# Side-chain changes in a minibinder against a Roseateles PIN domain protein

The target was a PIN domain-containing protein from Roseateles, possibly a single domain of it.

Target sequence: MVIDTQVVMDWLVFNDVRVQLLVAEVSSGRLRWLGQPAMLDEILHVLGRGVAASYAPDPAQVSAGFAQYCSMASQVPPRAVRLICRDPDDQMFIDLAVEAKARWLISRDRAVLALAKRARAFGVEIRMRPAKSS

Starting minibinder, 93 residues: NIRAKIEKIHQKFPKYVKKFPSLAAAYAMFLIAVYRADKSGSIEKLIKGLKSLIRFLEKNYKKVKDEKERKAYKDMIKEAKELKKLAEKEARQ

Co-folded model of the target and the binder:
């Protein structure tokens, strides 16, 4: 499973109730969270610019969350990847999901969700939440 | 004026999130939109991020019943729309 920056912030920064099931699946080991160092770098930069210190955890706590739960990939995405997002800021999540053959890419971003039909040809299901009965 | 509006939102939004945790996801969307716009130097990325933020706020606002929480949503929608207008003016030059 790959998750975008928004979903990681919902989890590791705000502990949003909407991600509780996703967190339970990762914490239990039922879902494996795949990531890359560039994804951690983005979140740390976002937090470094925020003025909401009372709600933002210490960047070390966010880094610890990645170390505890995220499986870091060092692989470069294949040069032949043809699943292009119209938003280049989201391309790294799509490239990782396709390269690693992740079943799930979790995002609320419209540009990412717009690829859902094409992503199925790569074995990737793009959703706002992991699949569950109803 | 764009910078001043961004700073105003940075001072308001955390206070609302502390009272009403349902706004946390919207604040995350705002932080990401500002960072990505600053990183790229692209006002169009700011406009795009603000569009997504406003849509998210408006959808969730429809489900909120508490009057104080509804007022917080309305104020954040107003602030985000005003920032988007400023950004659109700058994009046109």
């Amino acid at each position: 499973m790959v998750i975008d920056t928004q979903v990681v912030m919902d989890w590791l920064v705000f502990n949003d109730v909407r991600v509780q099931l996703l967190v339970a699946e990762v914490s239990s080991g039922r879902l494996r969270w795949l990531g890359q160092p560039a994804m951690l770098d983005e979140i740390l930069h976002v937090l470094g610019r925020g003025v909401a210190a009372s709600y933002a955890p210490d960047p070390a706590q966010v880094s610890a969350g990645f170390a505890q739960y995220c499986s870091m990939a060092s692989q470069v995405p294949p040069r032949a990847v043809r699943l292009i997002c119209r938003d280049p800021d989201d391309q790294m999540f799509i490239d990782l999901a396709v390269e690693a053959k992740a079943r799930w890419l979790i995002s609320r971003d419209r540009a990412v969700l717009a690829l859902a039909k094409r992503a199925r040809a790569f074995g990737v299901e793009i959703r706002m939440r992991p699949a569950k009965s109803s | 004026n764009i910078r001043a509006k961004i700073e105003k939102i940075h001072q308001k939004f955390p206070k609302y999130v502390k009272k009403f945790p349902s706004l946390a996801a919207a604040y995350a969307m705002f932080l990401i939109a500002v960072y990505r716009a600053d990183k790229s130097g692209s006002i169009e990325k700011l406009i795009k991020g603000l569009k997504s933020l406003i849509r998210f706020l408006e959808k969730n606002y429809k489900k909120v019943k508490d009057e104080k929480e509804r007022k917080a949503y309305k104020d954040m929608i107003k602030e985000a729309k005003e920032l988007k207008k400023l950004a659109e003016k700058e994009a046109r030059q």

The target's site combined a nonpolar and aromatic surface (M9, F14, V46, V51, Y55) with acidic residues (including D10, E42, D89, D90 and D109) and several arginines. Binder helix 2 lay across it, flanked by helices 1 and 3. All structures and binding changes were computed, not measured, and reflected how a structure prediction model rated each variant's interface. Each mutant was built on and compared with the baseline, the best design up to that point.

## Helix 2 and the center of the site

R36N made predicted binding much weaker. On helix 2, the arginine had formed salt bridges with target E42 and D90 and rested against D89. Asparagine is short and neutral, so it probably could not serve this acidic cluster, and the mutant could not be placed reliably.

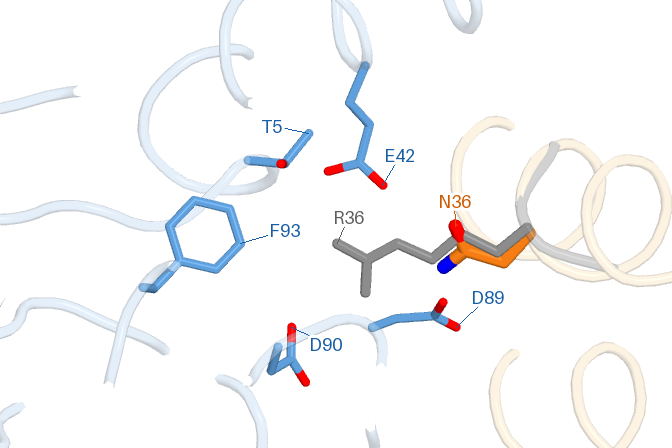
R36N on the earlier pose near target E42, D89 and D90, with the old side chain gray, the new one orange and target residues blue. Only one of the repeated predictions is pictured each time, with dashes for its possible hydrogen bonds; the text follows the consensus of the predictions, so the two can differ.

With A25Q, computed binding went up. The helix 2 alanine had hardly reached the target, whereas glutamine hydrogen-bonded to target D10 and R18 and lay against R108. An amide both donates and accepts hydrogen bonds, which likely suited this patch of mixed charge. The mutant became the baseline.

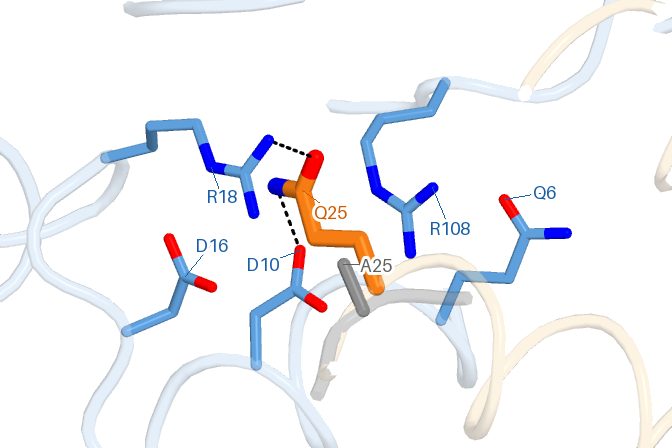
A25Q beside target D10, R18 and R108.

Y27I was predicted to diminish binding sharply. The helix 2 tyrosine had leaned on target F14, and with isoleucine no dependable binding mode emerged. In this background, the smaller side chain may have been a poor substitute for the ring.

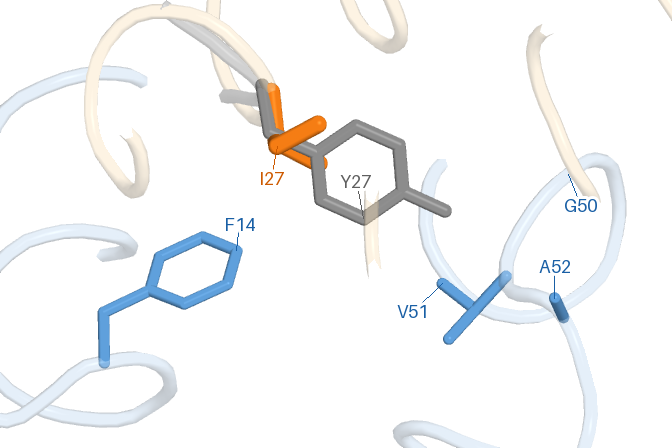
Y27I on the earlier pose, near target F14, V51 and A52.

I32V was expected to reduce affinity greatly. Isoleucine, midway along helix 2, had touched target T5, Q6, M9 and V46; valine, one carbon smaller, kept only T5. Binder L31 also moved from target M9 to V46, suggesting that the change disturbed neighboring packing.

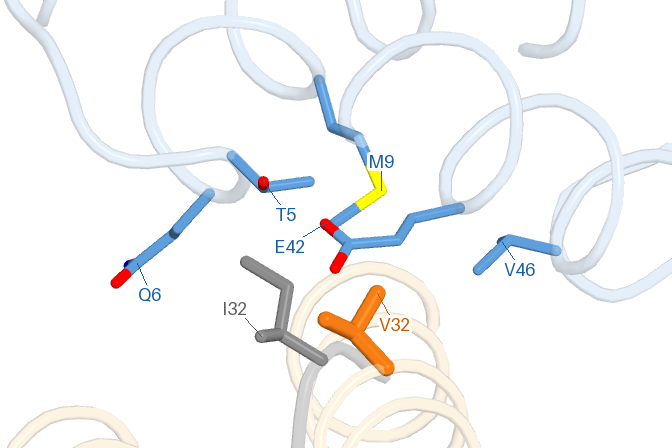
I32V among target T5, Q6, M9 and V46.

For L31Y/Y35F/R36L, computed binding went far down, and no reliable complex was found. Binder L31 had contacted target M9, while binder Y35 had covered target E42, H45, V46 and R49. Losing the R36 salt bridges could have been enough, as R36N suggested, but the three changes were not separated.

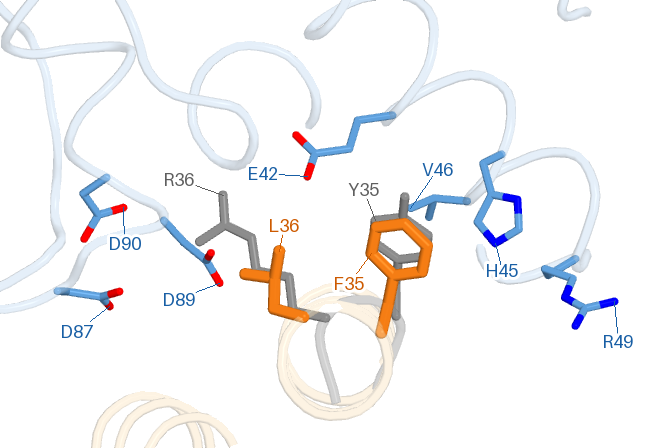
R36L and Y35F near target E42, H45, D89 and D90.

Q25M/Y27E/R55Y gave much weaker predicted binding. The binder shifted, and its methionine lay against target Q6, M9 and F14 without glutamine's hydrogen bonds. Binder position 27 moved from target F14 to V51, and the new helix 3 tyrosine stayed against target R110. Lost hydrogen bonds and a charge placed on nonpolar surface were both plausible costs.

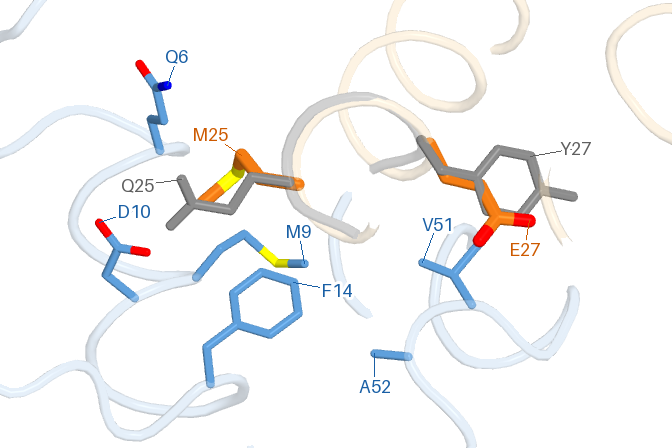
Q25M and Y27E near target M9, D10, F14 and V51, with the old binder overlaid on the new pose.

Q25A/A28V/I32K was predicted to diminish binding severely, leaving no trustworthy pose. Besides removing the glutamine, it enlarged binder A28, which had sat against target M9, and put a charge where I32 had been packed. Any of these could have contributed.

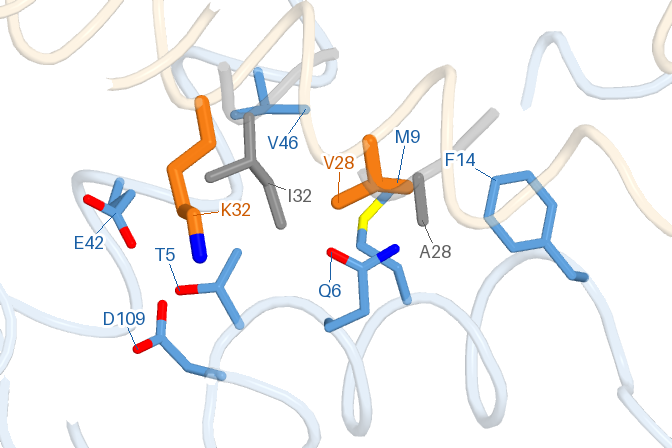
I32K and A28V near target T5, M9, F14 and V46.

After P14H/I32L, computed binding went down steeply. The helix 1 proline had touched target A52 and Y55, but histidine found no lasting partner. In a shifted pose, leucine met target T5 and E42 and lost Q6, M9 and V46, hinting that shape mattered at position 32 as well as size.

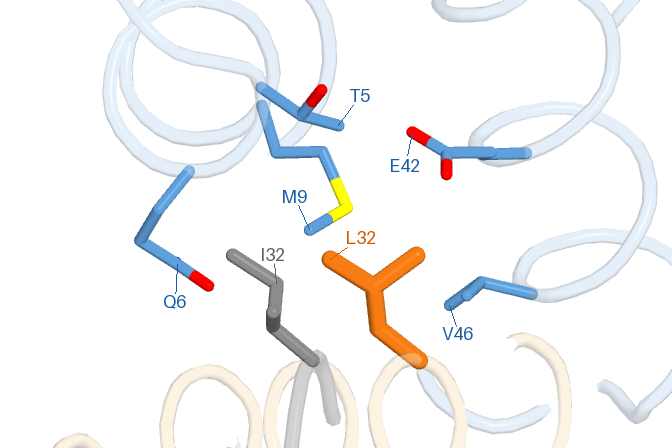
I32L among target T5, Q6, M9, E42 and V46.

## The charged loops and the flanks of the site

P14Q/I32V/A33K was expected to enhance affinity. Binder Q14 lay against target Y55 and made a backbone hydrogen bond with it, and binder V32 touched target T5 and Q6. On helix 2, A33 had lacked a steady partner, but lysine formed a salt bridge with target D109. Since I32V alone had been very costly, the new polar contacts may have compensated for it. All three changes entered the baseline.

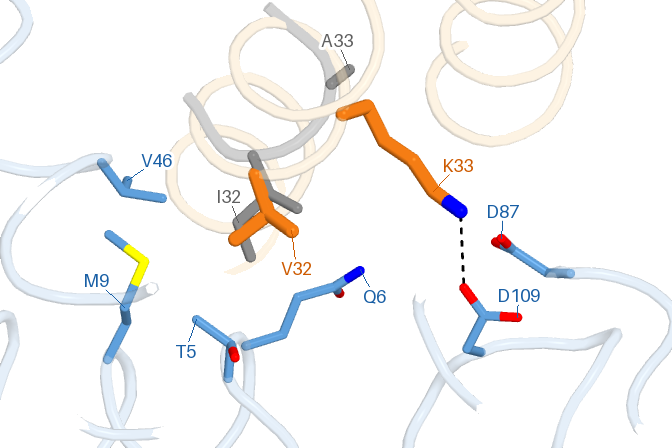
I32V and A33K near target T5, Q6, D87 and D109.

With K18I/A28I/K33H, predicted binding was far weaker, and the binder had no convincing placement. Its K18, on helix 1, had contacted target Y55, and its A28 had fitted against target M9 and F14. Isoleucine may have crowded that close fit, while the shorter, mostly neutral histidine was unlikely to preserve the bridge to target D109.

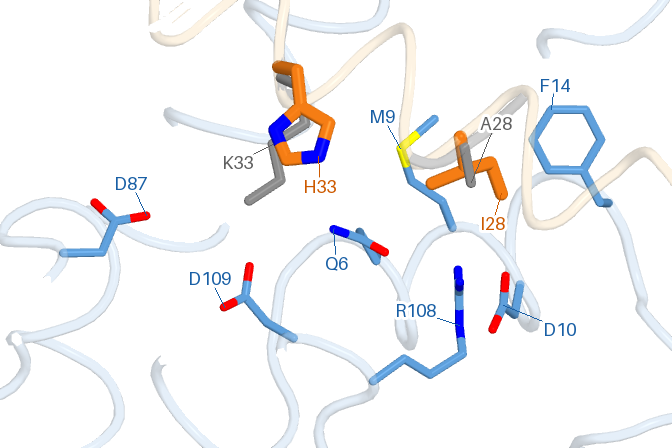
A28I and K33H on the earlier pose, near target M9, F14 and D109.

V17L/Q25R sent computed binding down sharply. On helix 1, leucine lost valine's contact with target Y55. The arginine paired with target D10 and D16 but came close to target R18, previously a hydrogen-bond partner, and the pose shifted. Charge repulsion and lost packing may have outweighed the new salt bridges.

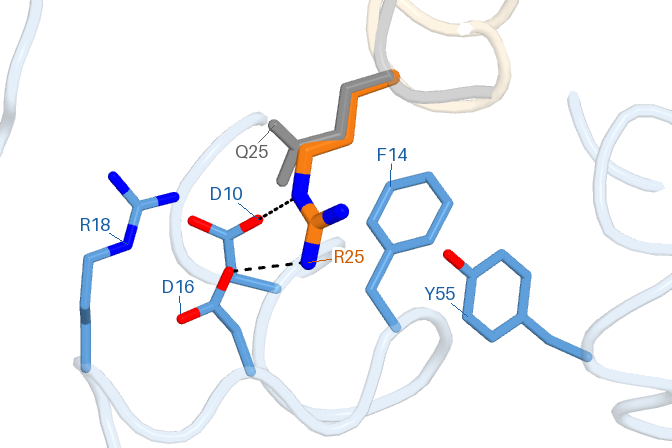
Q25R near target D10, D16 and R18, with the old binder overlaid on the new pose.

Q25A/R55K was expected to reduce affinity. Alanine retained a backbone hydrogen bond with target R108 but gave up the side-chain bonds to D10 and R18, the likelier cost. The lysine kept a positive charge near target R110 without arginine's packing.

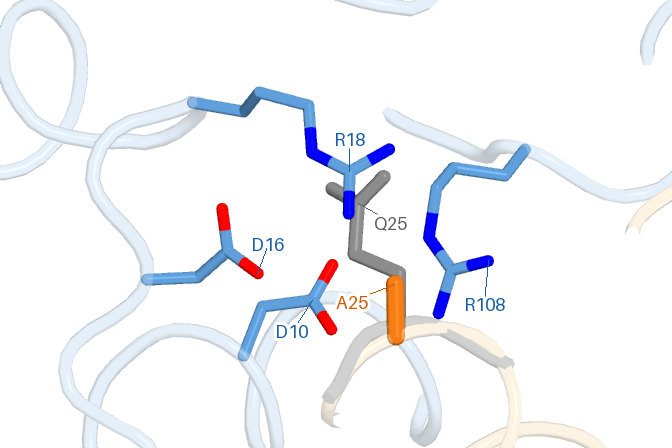
Q25A beside target D10, D16, R18 and R108.

L31M/K33R/Y35L left predicted binding much weaker. The original residues had engaged target M9, D109 and the helix around H45, respectively. Removing the tyrosine ring was the least conservative change, but without a credible pose the contacts could not identify a cause.

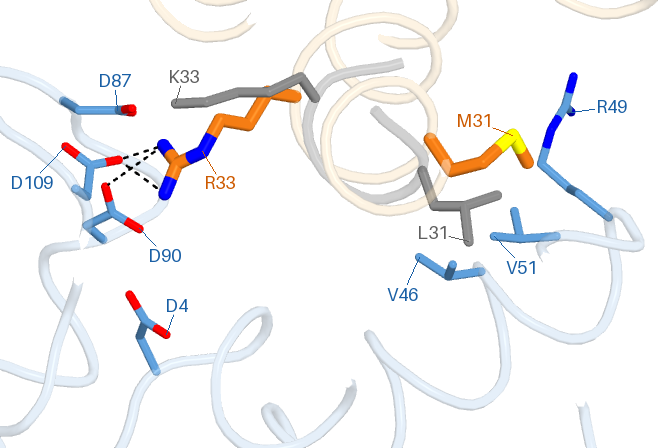
L31M and K33R near target V46, V51, D87 and D109.

For A24V/R55E, computed binding went down. On helix 2, valine kept alanine's contact with target F14 and added D16. Glutamate replaced a like-charge approach to target R110 with a salt bridge. These contacts looked favorable and did not explain the result.

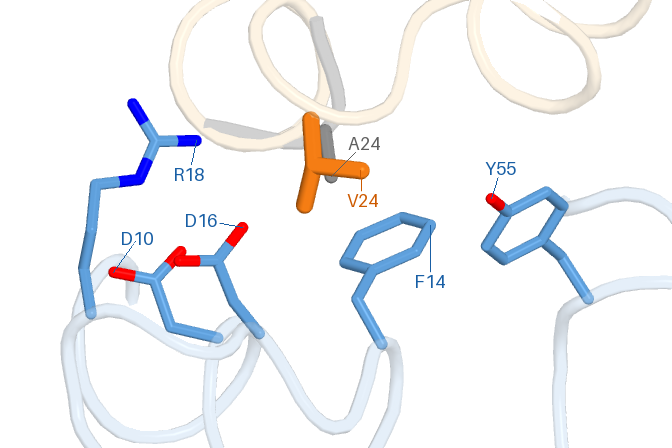
A24V near target F14, D16 and R18.

## Helix 2 and the target surface from E42 to Y55

Y35Q was predicted to diminish binding greatly. Tyrosine had spread across target E42, H45, V46 and R49, whereas glutamine only grazed R49. Binder R36 also lost its bridge to target D90, so the ring probably both supplied packing and steadied its neighbor.

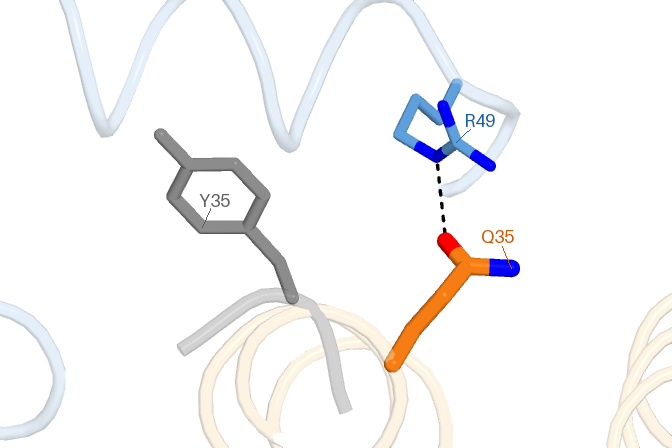
Y35Q beside target R49, with the old binder overlaid on the new pose.

K15R/Q25A/D38Q made predicted binding weaker. Position 15, on helix 1, had no persistent target contact with either side chain. Alanine again dropped the hydrogen bonds to target D10 and R18, and neutralizing D38 on helix 2 removed a salt bridge to target R49. Either loss could have mattered.

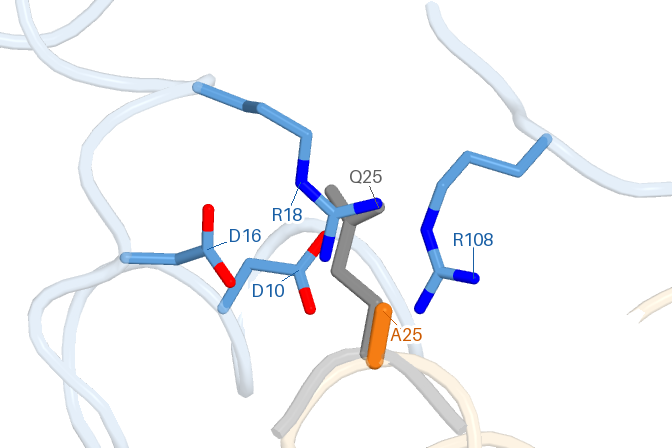
Q25A with target D10, D16, R18 and R108.

With S40A, computed binding was essentially unchanged. Neither residue at this helix 2 position held a contact with the target, consistent with the small effect. The baseline kept serine.

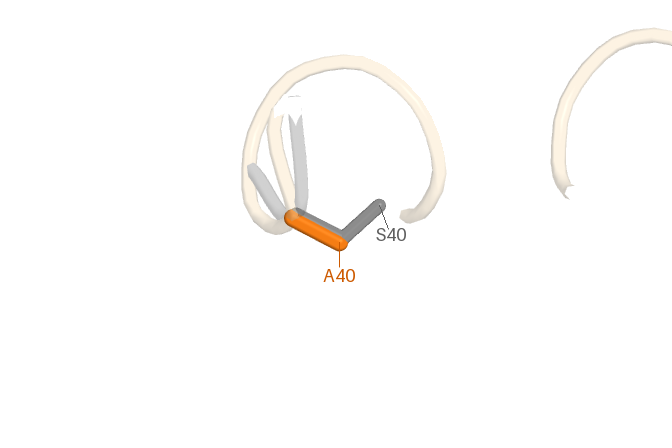
S40A, with no target residue close enough to be drawn.

Q14P/K18R/Q25A was expected to reduce affinity. Proline only brushed target Y55, where glutamine had packed and hydrogen-bonded, while the new arginine preserved lysine's contact with that ring. Binder position 25 once more lost its bonds to target D10 and R18, and the decline fitted the earlier gain from A25Q alone.

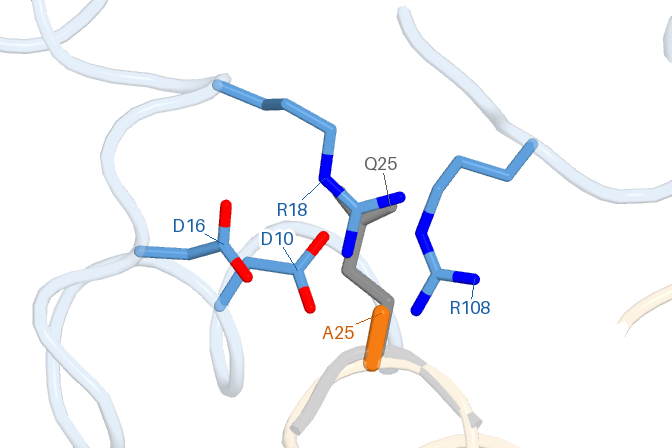
Q25A facing target D10, D16, R18 and R108.

Y27I/V34T was predicted to boost binding. Isoleucine kept the contact with target F14 and added Y55, against which binder H10 and F13 now also settled, H10 with a hydrogen bond. On helix 2, threonine just reached target R49, where valine had made no steady contact. Y27I alone had fared very poorly on an earlier baseline, so its effect apparently depended on V34T, the intervening P14Q/I32V/A33K, or both. The smaller side chain may have given helix 1 room to approach target Y55. Both changes were kept.

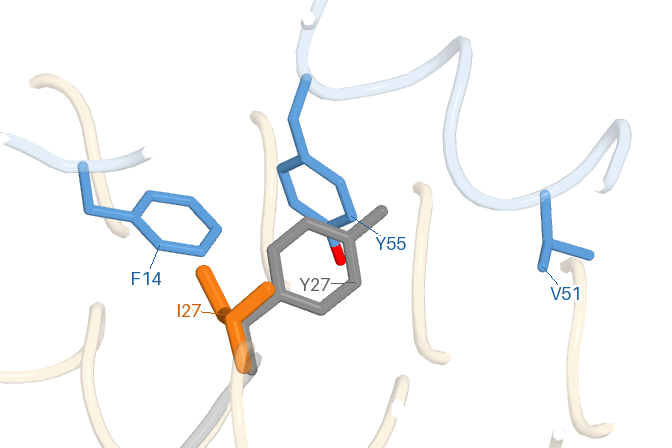
Y27I near target F14, V51 and Y55.

## The whole interface

The best design carried P14Q/A25Q/Y27I/I32V/A33K/V34T, and its predicted binding was much stronger than that of the start, with a confidently modelled interface.

Final sequence: NIRAKIEKIHQKFQKYVKKFPSLAQAIAMFLVKTYRADKSGSIEKLIKGLKSLIRFLEKNYKKVKDEKERKAYKDMIKEAKELKKLAEKEARQ

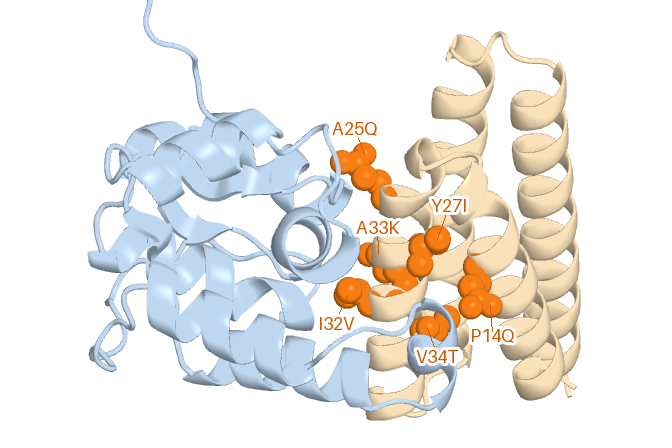
The final complex, with the target pale blue, the binder pale orange and side chains that differ from the start as orange spheres.

The predictions favored a binder whose helix 2 matched each patch of the target. Single changes gave the clearest support to three binder residues: glutamine at 25 to bridge target D10 and R18, tyrosine at 35 to cover the target helix around H45, and arginine at 36 to pair with target E42 and D90. Lysine at 33 for target D109 and aspartate at 38 for target R49 were supported only by combined changes.

Across target T5, Q6, M9 and F14, the favored binder side chains were nonpolar and mostly compact: A24, I27, A28, L31 and V32. Binder H10, F13 and Q14 completed the packing around target Y55. I27 and V32 were favored only in combination with other changes, and each was strongly disfavored when introduced alone.

The predictions argued against replacing Y35 or R36 with smaller neutral residues, or Q25 with a nonpolar or positive one. Mutants with more bulk at 28, or with leucine or lysine at 32, also fared poorly, though each carried other changes. Extra salt bridges were not enough to ensure stronger predicted binding.